Biochemist: What surface does this antibody Fv cover?

Structural biologist: A patch of small loop residues and charged strand residues on a tail protein from a viral metagenome. All structures and outcomes here are computed predictions, not measurements.

Biochemist: The target sequence is MAALDLVAEYVPFLRQLKDSGVKRVEFSGAGATLTEIAAAGASGTRIIITGGRMSANGADVVDIVSGASTVKDTLYFAGADTVSLPAGLEMTLDEAMSFDKTGAAVVIRGWVDYVTITDGQPLGIIGLAGRM

The starting design is VH: EVQLQQSGPELVQPGASVKISCKTSGYTFTNYYTHWVKQSHGKSLEWIGGIYPEDDITSYKQSFKDKATLTVDKSSSTAYMELNSLTSEDSAVYYCATNYLGYWGQGTLVTVSA VL: DILLTQSPAILSVSPGERVSFSCRASQSIRYGLHWFQQRINGSPRLLIEYTSTLLSGIPSRFSGSGSGTDFTLTINSVESEDIADYYCQQTRGFPFTFGSGTKLEIK

Backbone model:
């Protein structure tokens, strides 16, 4: 599948170009369970995770959420740990990216690298076209 | 090994205050909430509040906001709960516990005598 | 506040029987339901976190299940050492709340 091959090579290449178009946001959630990571971009665009890390200070189940309630991925922490965020994960068109932790007393911290893309743009071109 | 060692039993008069300590070891104290829980004789458990030492964040059940004060001493990895204006209804065993209540202290019996 | 309703208040069973403890939340708590055991004169002991995750050192006869608002703790084959009070607890939202407990007795 050509799309899978592009994604596999695109993610490492995109990280090489992150200063040329990739945005980085640090996030923290100590009390609130649903926490916005990044606001939606311009109309007609979607957020794509290109990298990042999330730490939890204890066991928890954390959803990556698009908009108000659309779960895009679930991260399971068996205890205090740090995990990589899912590179290539796409939010829904015109929606913000958030996380929703289950435990109110679990502290979540981290950072995410992401791009915004116009819907229908080939994933393999996003970093190159947007910056170069 | 995680341990939470609480201070000993208290016998106090109505109207007094008491300060219970919870000395912790075996984990990084500042990275986790310490919670306090009340258990009256023969009754269920009641969450009083919790404190997150790294950011000095506290949370209390509304009924305990004017009764309990949670503090920490980061240098000694010790959490404290002060109960003020004690009445007979405050007689209970009080527990400290770590994040998600996974590790608990041995309990501190507080008896408020008439 | 999120209320947790445990039932029944007392379970009386014979050794080797399967027993189930019920906990119902007043609103969805996602995965944030935990089960504790408290033996006479003991501190509460966490058995299961996040609905179904068995803590290290807890016997495999214990299991947890449920979704949304309805949760169950099960002991497959009750042993005499299981005589205790069992509490559910939620950590989805502050204030944290506990159920009223279910006492397990062995006949």
């Amino acid at each position: 599948m050509a799309a899978l091959d592009l994604v596999a090579e695109y993610v490492p290449f995109l990280r090489q170009l992150k200063d040329s178009g990739v945005k980085r946001v640090e996030f923290s959630g100590a009390g609130a369970t649903l926490t916005e990571i990044a606001a939606a971009g311009a109309s007609g665009t979607r957020i794509i995770i290109t990298g990042g890390r999330m730490s939890a200070n204890g066991a928890d189940v954390v959803d990556i959420v698009s908009g108000a309630s659309t779960v895009k991925d679930t991260l399971y922490f068996a205890g205090a740990d740090t995990v990589s965020l899912p590179a290539g994960l796409e939010m829904t068109l015109d929606e913000a990216m958030s996380f929703d932790k289950t435990g109110a007393a679990v502290v979540i911290r981290g950072w995410v690298d992401y791009v915004t893309i116009t819907d229908g743009q080939p994933l393999g071109i996003i970093g190159l076209a947007g910056r170069m | 090994e995680v341990q939470l060692q609480q201070s000993g039993p208290e016998l106090v008069q109505p109207g007094a205050s008491v300060k219970i300590s919870c000395k912790t070891s075996g984990y990084t104290f500042t990275n986790y909430y310490t919670h306090w829980v009340k258990q009256s004789h023969g009754k269920s458990l009641e969450w009083i509040g919790g404190i997150y030492p790294e950011d000095d964040i506290t949370s209390y059940k509304q009924s305990f906001k004017d009764k309990a004060t949670l503090t920490v001493d980061k240098s000694s990895s010790t959490a404290y709960m002060e109960l003020n204006s004690l009445t007979s209804e405050d007689s209970a065993v009080y527990y400290c516990a770590t994040n998600y209540l996974g590790y608990w202290g041995q309990g501190t019996l507080v008896t408020v005598s008439a | 506040d999120i209320l947790l309703t445990q039932s029944p208040a007392i379970l009386s069973v014979s050794p080797g029987e399967r027993v189930s403890f019920s906990c119902r939340a007043s609103q969805s708590i996602r995965y944030g339901l935990h089960w504790f055991q408290q033996r006479i004169n003991g501190s509460p002991r966490l058995l299961i976190e996040y609905t179904s995750t068995l803590l290290s050192g807890i016997p495999s006869r214990f299991s947890g299940s449920g979704s949304g608002t309805d949760f169950t703790l099960t002991i497959n084959s009750v042993e005499s050492e299981d005589i205790a009070d069992y509490y559910c607890q939620q950590t989805r939202g502050f204030p944290f709340t506990f159920g009223s407990g279910t006492k397990l007795e062995i006949k």

Numbering is sequential along each chain. H: and L: mark the heavy and light chains, and unprefixed residues are the target's. Each step mutates the template, the best design so far. What does L:T91R do?

Structural biologist: It ranks far lower, with no reliable pose. L:Thr91 makes a backbone-to-backbone hydrogen bond with Ala104, and arginine is probably too large for such a close approach.

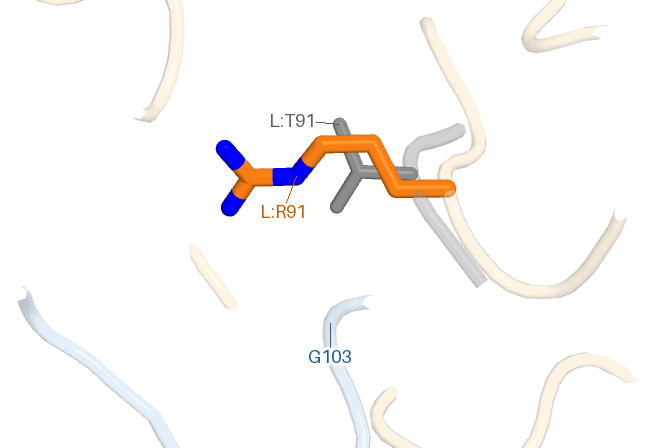
L:T91R overlaid on the template pose near Gly103, with old side chains gray, new ones orange and target residues blue. The close-ups each come from a single predicted structure, whose polar contacts are dashed; the description keeps to bonds found in a majority of the models.

Biochemist: And L:R30I + L:G32R?

Structural biologist: The pair is computed to be very unfavorable, and docking becomes uncertain. Isoleucine cannot replace L:Arg30's salt bridges to Asp63 and Asp100, while arginine may crowd Thr102, which L:Gly32 only grazes.

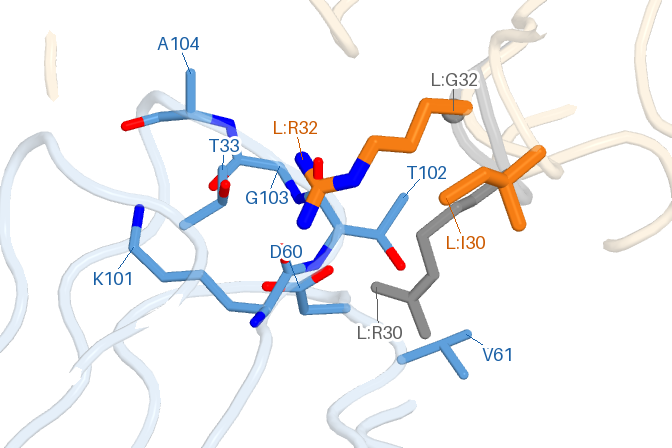
L:R30I + L:G32R overlaid near Val61 and Thr102.

Biochemist: What about H:Y52K + H:Y100H?

Structural biologist: Computed binding drops sharply, leaving no trustworthy pose. H:Tyr52 rests against Val107, a nonpolar contact that lysine may suit poorly. H:Tyr100 has no consistent contact, but its mutation could contribute too.

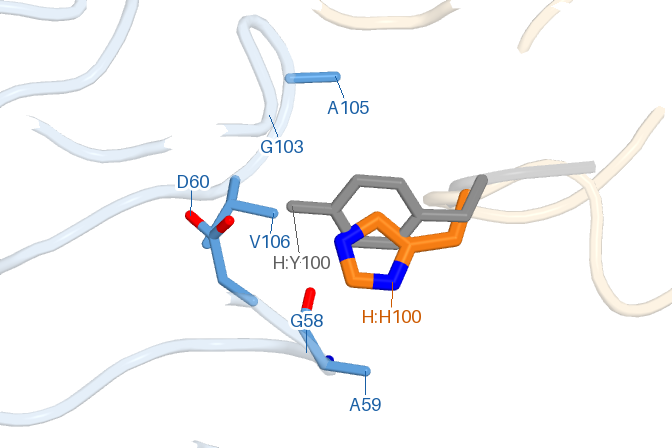
H:Y100H overlaid near Ala59 and Val106.

Biochemist: How does H:Y33N + L:Y50L fare?

Structural biologist: It ranks higher and becomes the template. Where H:Tyr33 leaned on Ala105, asparagine's amide hydrogen-bonds to that residue's backbone and to Asn57. L:Leu50 gives up tyrosine's hydrogen bonds but still covers Ala59 and Asp60. Nearby, H:Tyr32 shifts from Asn57 to Ala80, and H:Tyr52 meets Asn57. The new polar bonds may explain the gain, though neither mutation is tested alone.

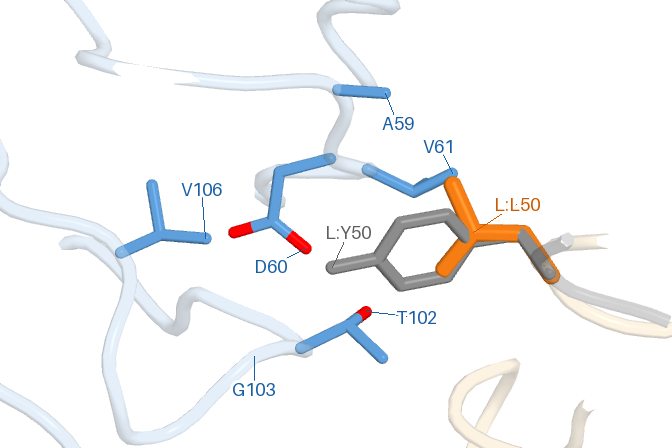
L:Y50L beside Ala59, Asp60 and Thr102.

Biochemist: And L:Y31Q + L:T91S?

Structural biologist: This is predicted to stabilize the complex, so both carry forward. L:Ser91 preserves the Ala104 backbone bond, while L:Gln31 only brushes Val61, where tyrosine sat snugly. The contacts don't explain the improvement.

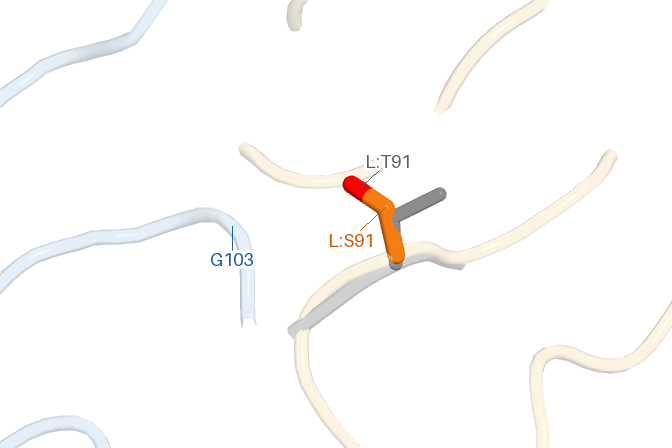
L:T91S beside Gly103.

Biochemist: What happens with H:I57D + H:N99Q?

Structural biologist: Computed binding goes down. H:Asp57 skims Ala30 instead of Val107 and Arg109, and H:Gln99 bonds to Asn57's side chain instead of its backbone. H:Asn33 loses its Asn57 bond and H:Asp55 its Arg109 salt bridge, which may outweigh new contacts such as H:Tyr100 with Ala59.

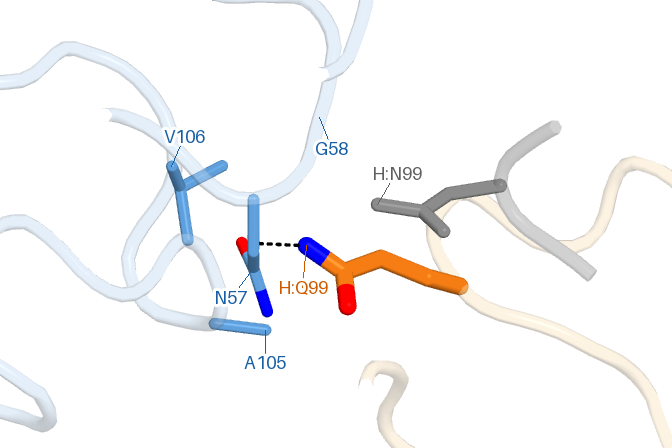
H:N99Q beside Asn57, Ala105 and Val106.

Biochemist: And H:N33A + L:L50V?

Structural biologist: That ranks much lower, without a dependable pose. Alanine cannot make H:Asn33's side-chain hydrogen bonds, and valine may be too short to cover Ala59 and Asp60.

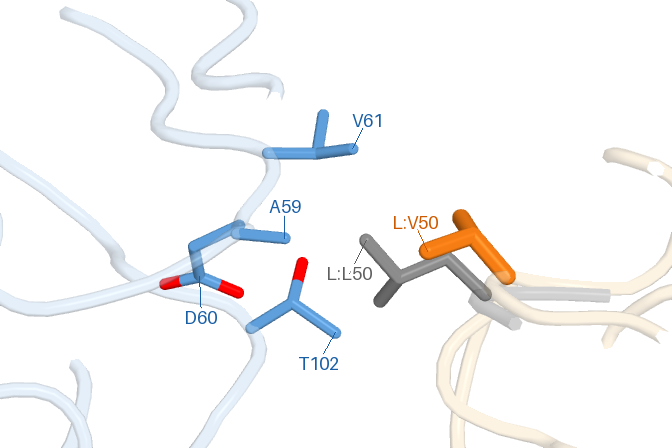
L:L50V overlaid near Ala59 and Asp60.

Biochemist: What of L:G93L + L:F94V?

Structural biologist: It is computed to be unfavorable. L:Phe94 lies against Ala104 and Ala105, whereas valine hardly reaches Ala104. Leucine adds no contact over L:Gly93, so losing the ring is the likelier cause.

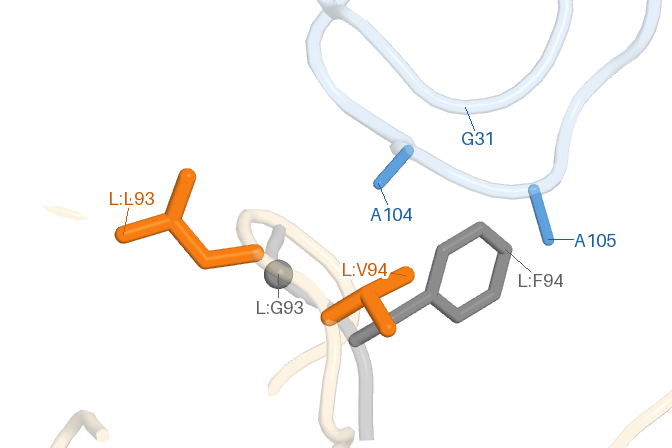
L:G93L + L:F94V near Gly31, Ala104 and Ala105.

Biochemist: And H:N99Q alone?

Structural biologist: It is predicted to destabilize the complex. The hydrogen bond to Asn57's backbone gives way to glancing contacts, and H:Tyr52 also leaves Asn57, although H:Asn31 gains a bond there. Glutamine offers the same amide, so its extra carbon presumably misplaces it.

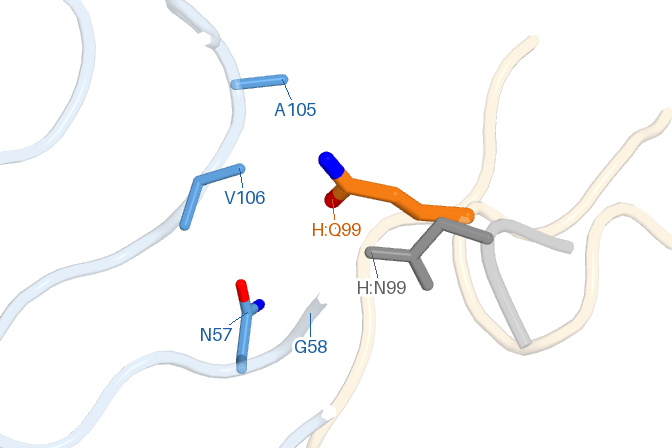
H:N99Q near Asn57, Gly58 and Val106.

Biochemist: How about L:F96L?

Structural biologist: Computed binding goes up, making this the template. L:Phe96 sat against Ala105, yet leucine has no lasting target contact. Relief of crowding is possible, but the contacts leave the gain unexplained.

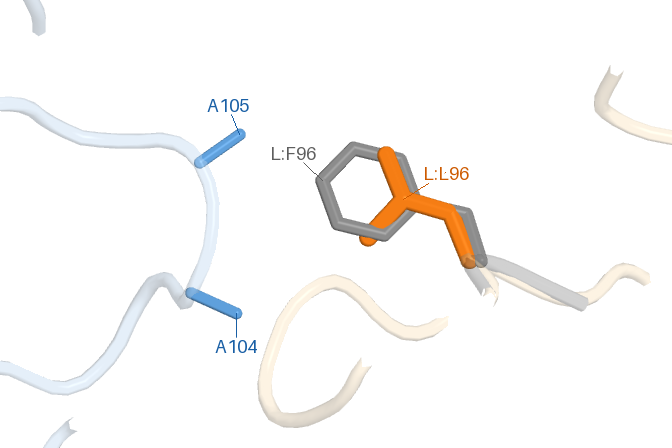
L:F96L near Ala104 and Ala105.

Biochemist: And H:T30I + H:Y100N?

Structural biologist: It ranks about level, so the template stays. Neither position consistently touches the target, before or after. Elsewhere, new hydrogen bonds to Asn57 may offset the packing lost by H:Tyr52 and H:Ile57.

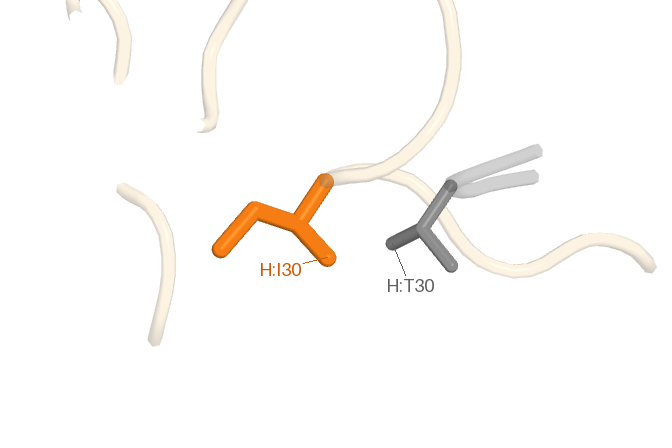
H:T30I, with no target residue close enough to draw.

Biochemist: What does H:Y52K + H:D55L give?

Structural biologist: It is predicted to destabilize the complex severely, with no convincing pose. The ring against Asn57 and Val107 goes, as does the salt bridge to Arg109. Trading a negative charge for a positive one near that arginine plausibly hurts.

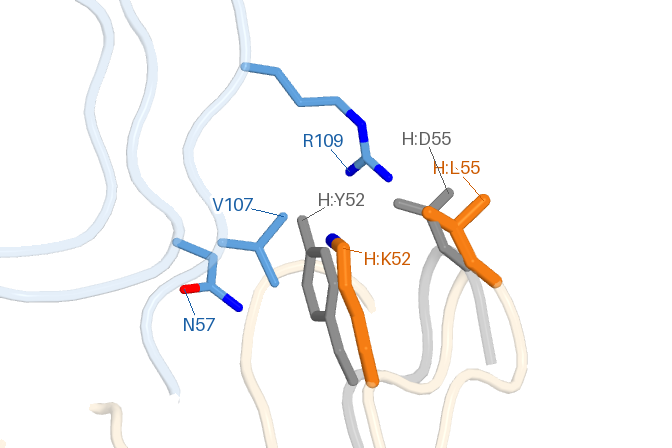
H:Y52K + H:D55L overlaid near Asn57, Val107 and Arg109.

Biochemist: And H:N99H + L:S91H?

Structural biologist: The design ranks far lower. H:His99 presses against Asn57 and Val106 but lacks asparagine's bond to the target backbone. L:His91 keeps the Ala104 bond and meets Gly103. Despite the added contacts, these rings may be too bulky here.

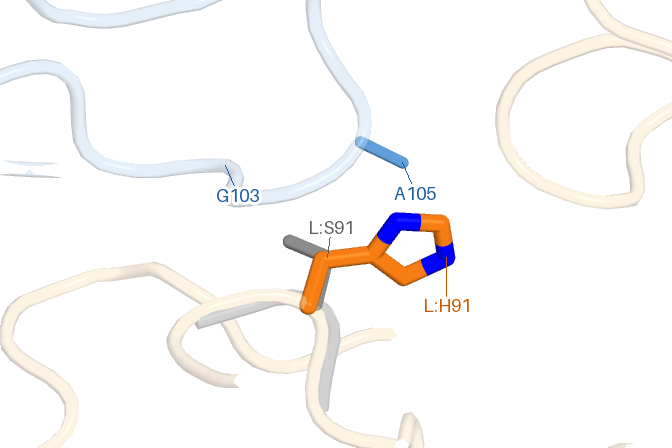
L:S91H beside Gly103 and Ala105.

Biochemist: What about H:N33Y + L:R92Y?

Structural biologist: Computed binding falls steeply. H:Tyr33 bonds to Gly31's backbone and touches Ala105, but asparagine's hydrogen bonds are gone. L:Tyr92 still lies against Thr33 and Thr102, without arginine's salt bridge to Asp100 or bond to Lys101's backbone. Either loss could matter.

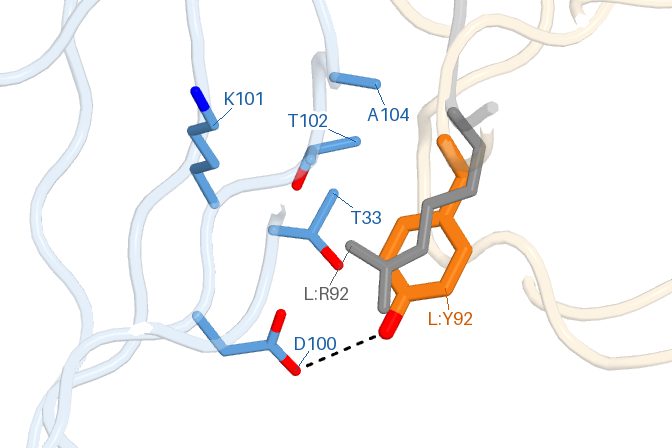
L:R92Y near Thr33, Asp100 and Thr102.

Biochemist: And L:S91G + L:R92M?

Structural biologist: This is computed to be strongly unfavorable, and no pose is credible. Methionine is long like arginine but lacks the charge to pair with Asp100. Glycine may also loosen the backbone that bonds to Ala104.

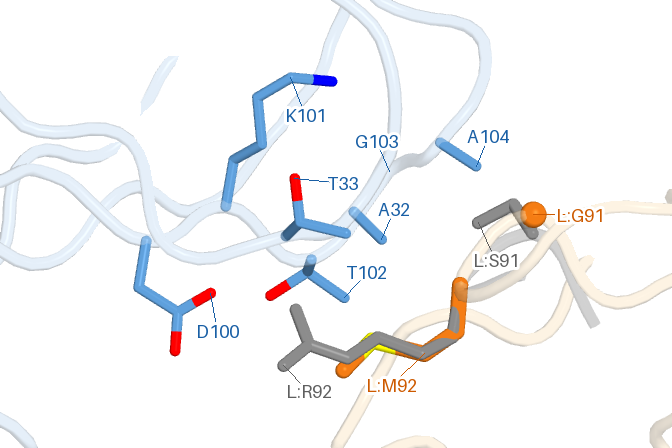
L:S91G + L:R92M overlaid near Asp100, Thr102 and Ala104.

Biochemist: Which design ranks highest overall?

Structural biologist: The one carrying H:Y33N + L:Y50L + L:Y31Q + L:T91S + L:F96L. It ranks far above the start, though its predicted interface is only moderately certain.

Its sequence is VH: EVQLQQSGPELVQPGASVKISCKTSGYTFTNYNTHWVKQSHGKSLEWIGGIYPEDDITSYKQSFKDKATLTVDKSSSTAYMELNSLTSEDSAVYYCATNYLGYWGQGTLVTVSA VL: DILLTQSPAILSVSPGERVSFSCRASQSIRQGLHWFQQRINGSPRLLIELTSTLLSGIPSRFSGSGSGTDFTLTINSVESEDIADYYCQQSRGFPLTFGSGTKLEIK

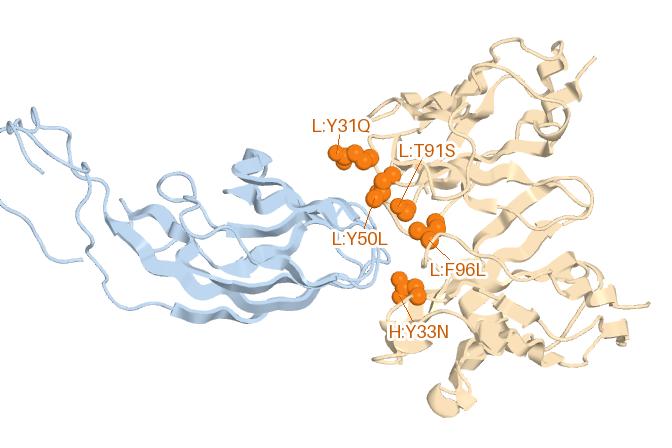
The final complex, with the target pale blue, the binder pale orange and mutated side chains as orange spheres.

Biochemist: So what does this target want from a binder?

Structural biologist: The predictions favor complementary charges: L:Arg30 against Asp63 and Asp100, L:Arg92 against Asp100, and H:Asp55 against Arg109. They favor short amides at H:Asn33 and H:Asn99, bonding to Asn57 and the Ala105 backbone, and a small L:Ser91 beside Ala104. Packing comes from the rings of H:Tyr32 on Ala80, H:Tyr52 on Val107 and L:Phe94 on Ala104 and Ala105, with L:Leu50 over Ala59 and Asp60. Leucine is preferred to phenylalanine at L:96.

They argue against removing those charges or rings, lengthening H:Asn99, or putting a large side chain at L:91. Most mutations come in pairs, so the evidence for individual positions is firmest at L:91, L:96 and H:99.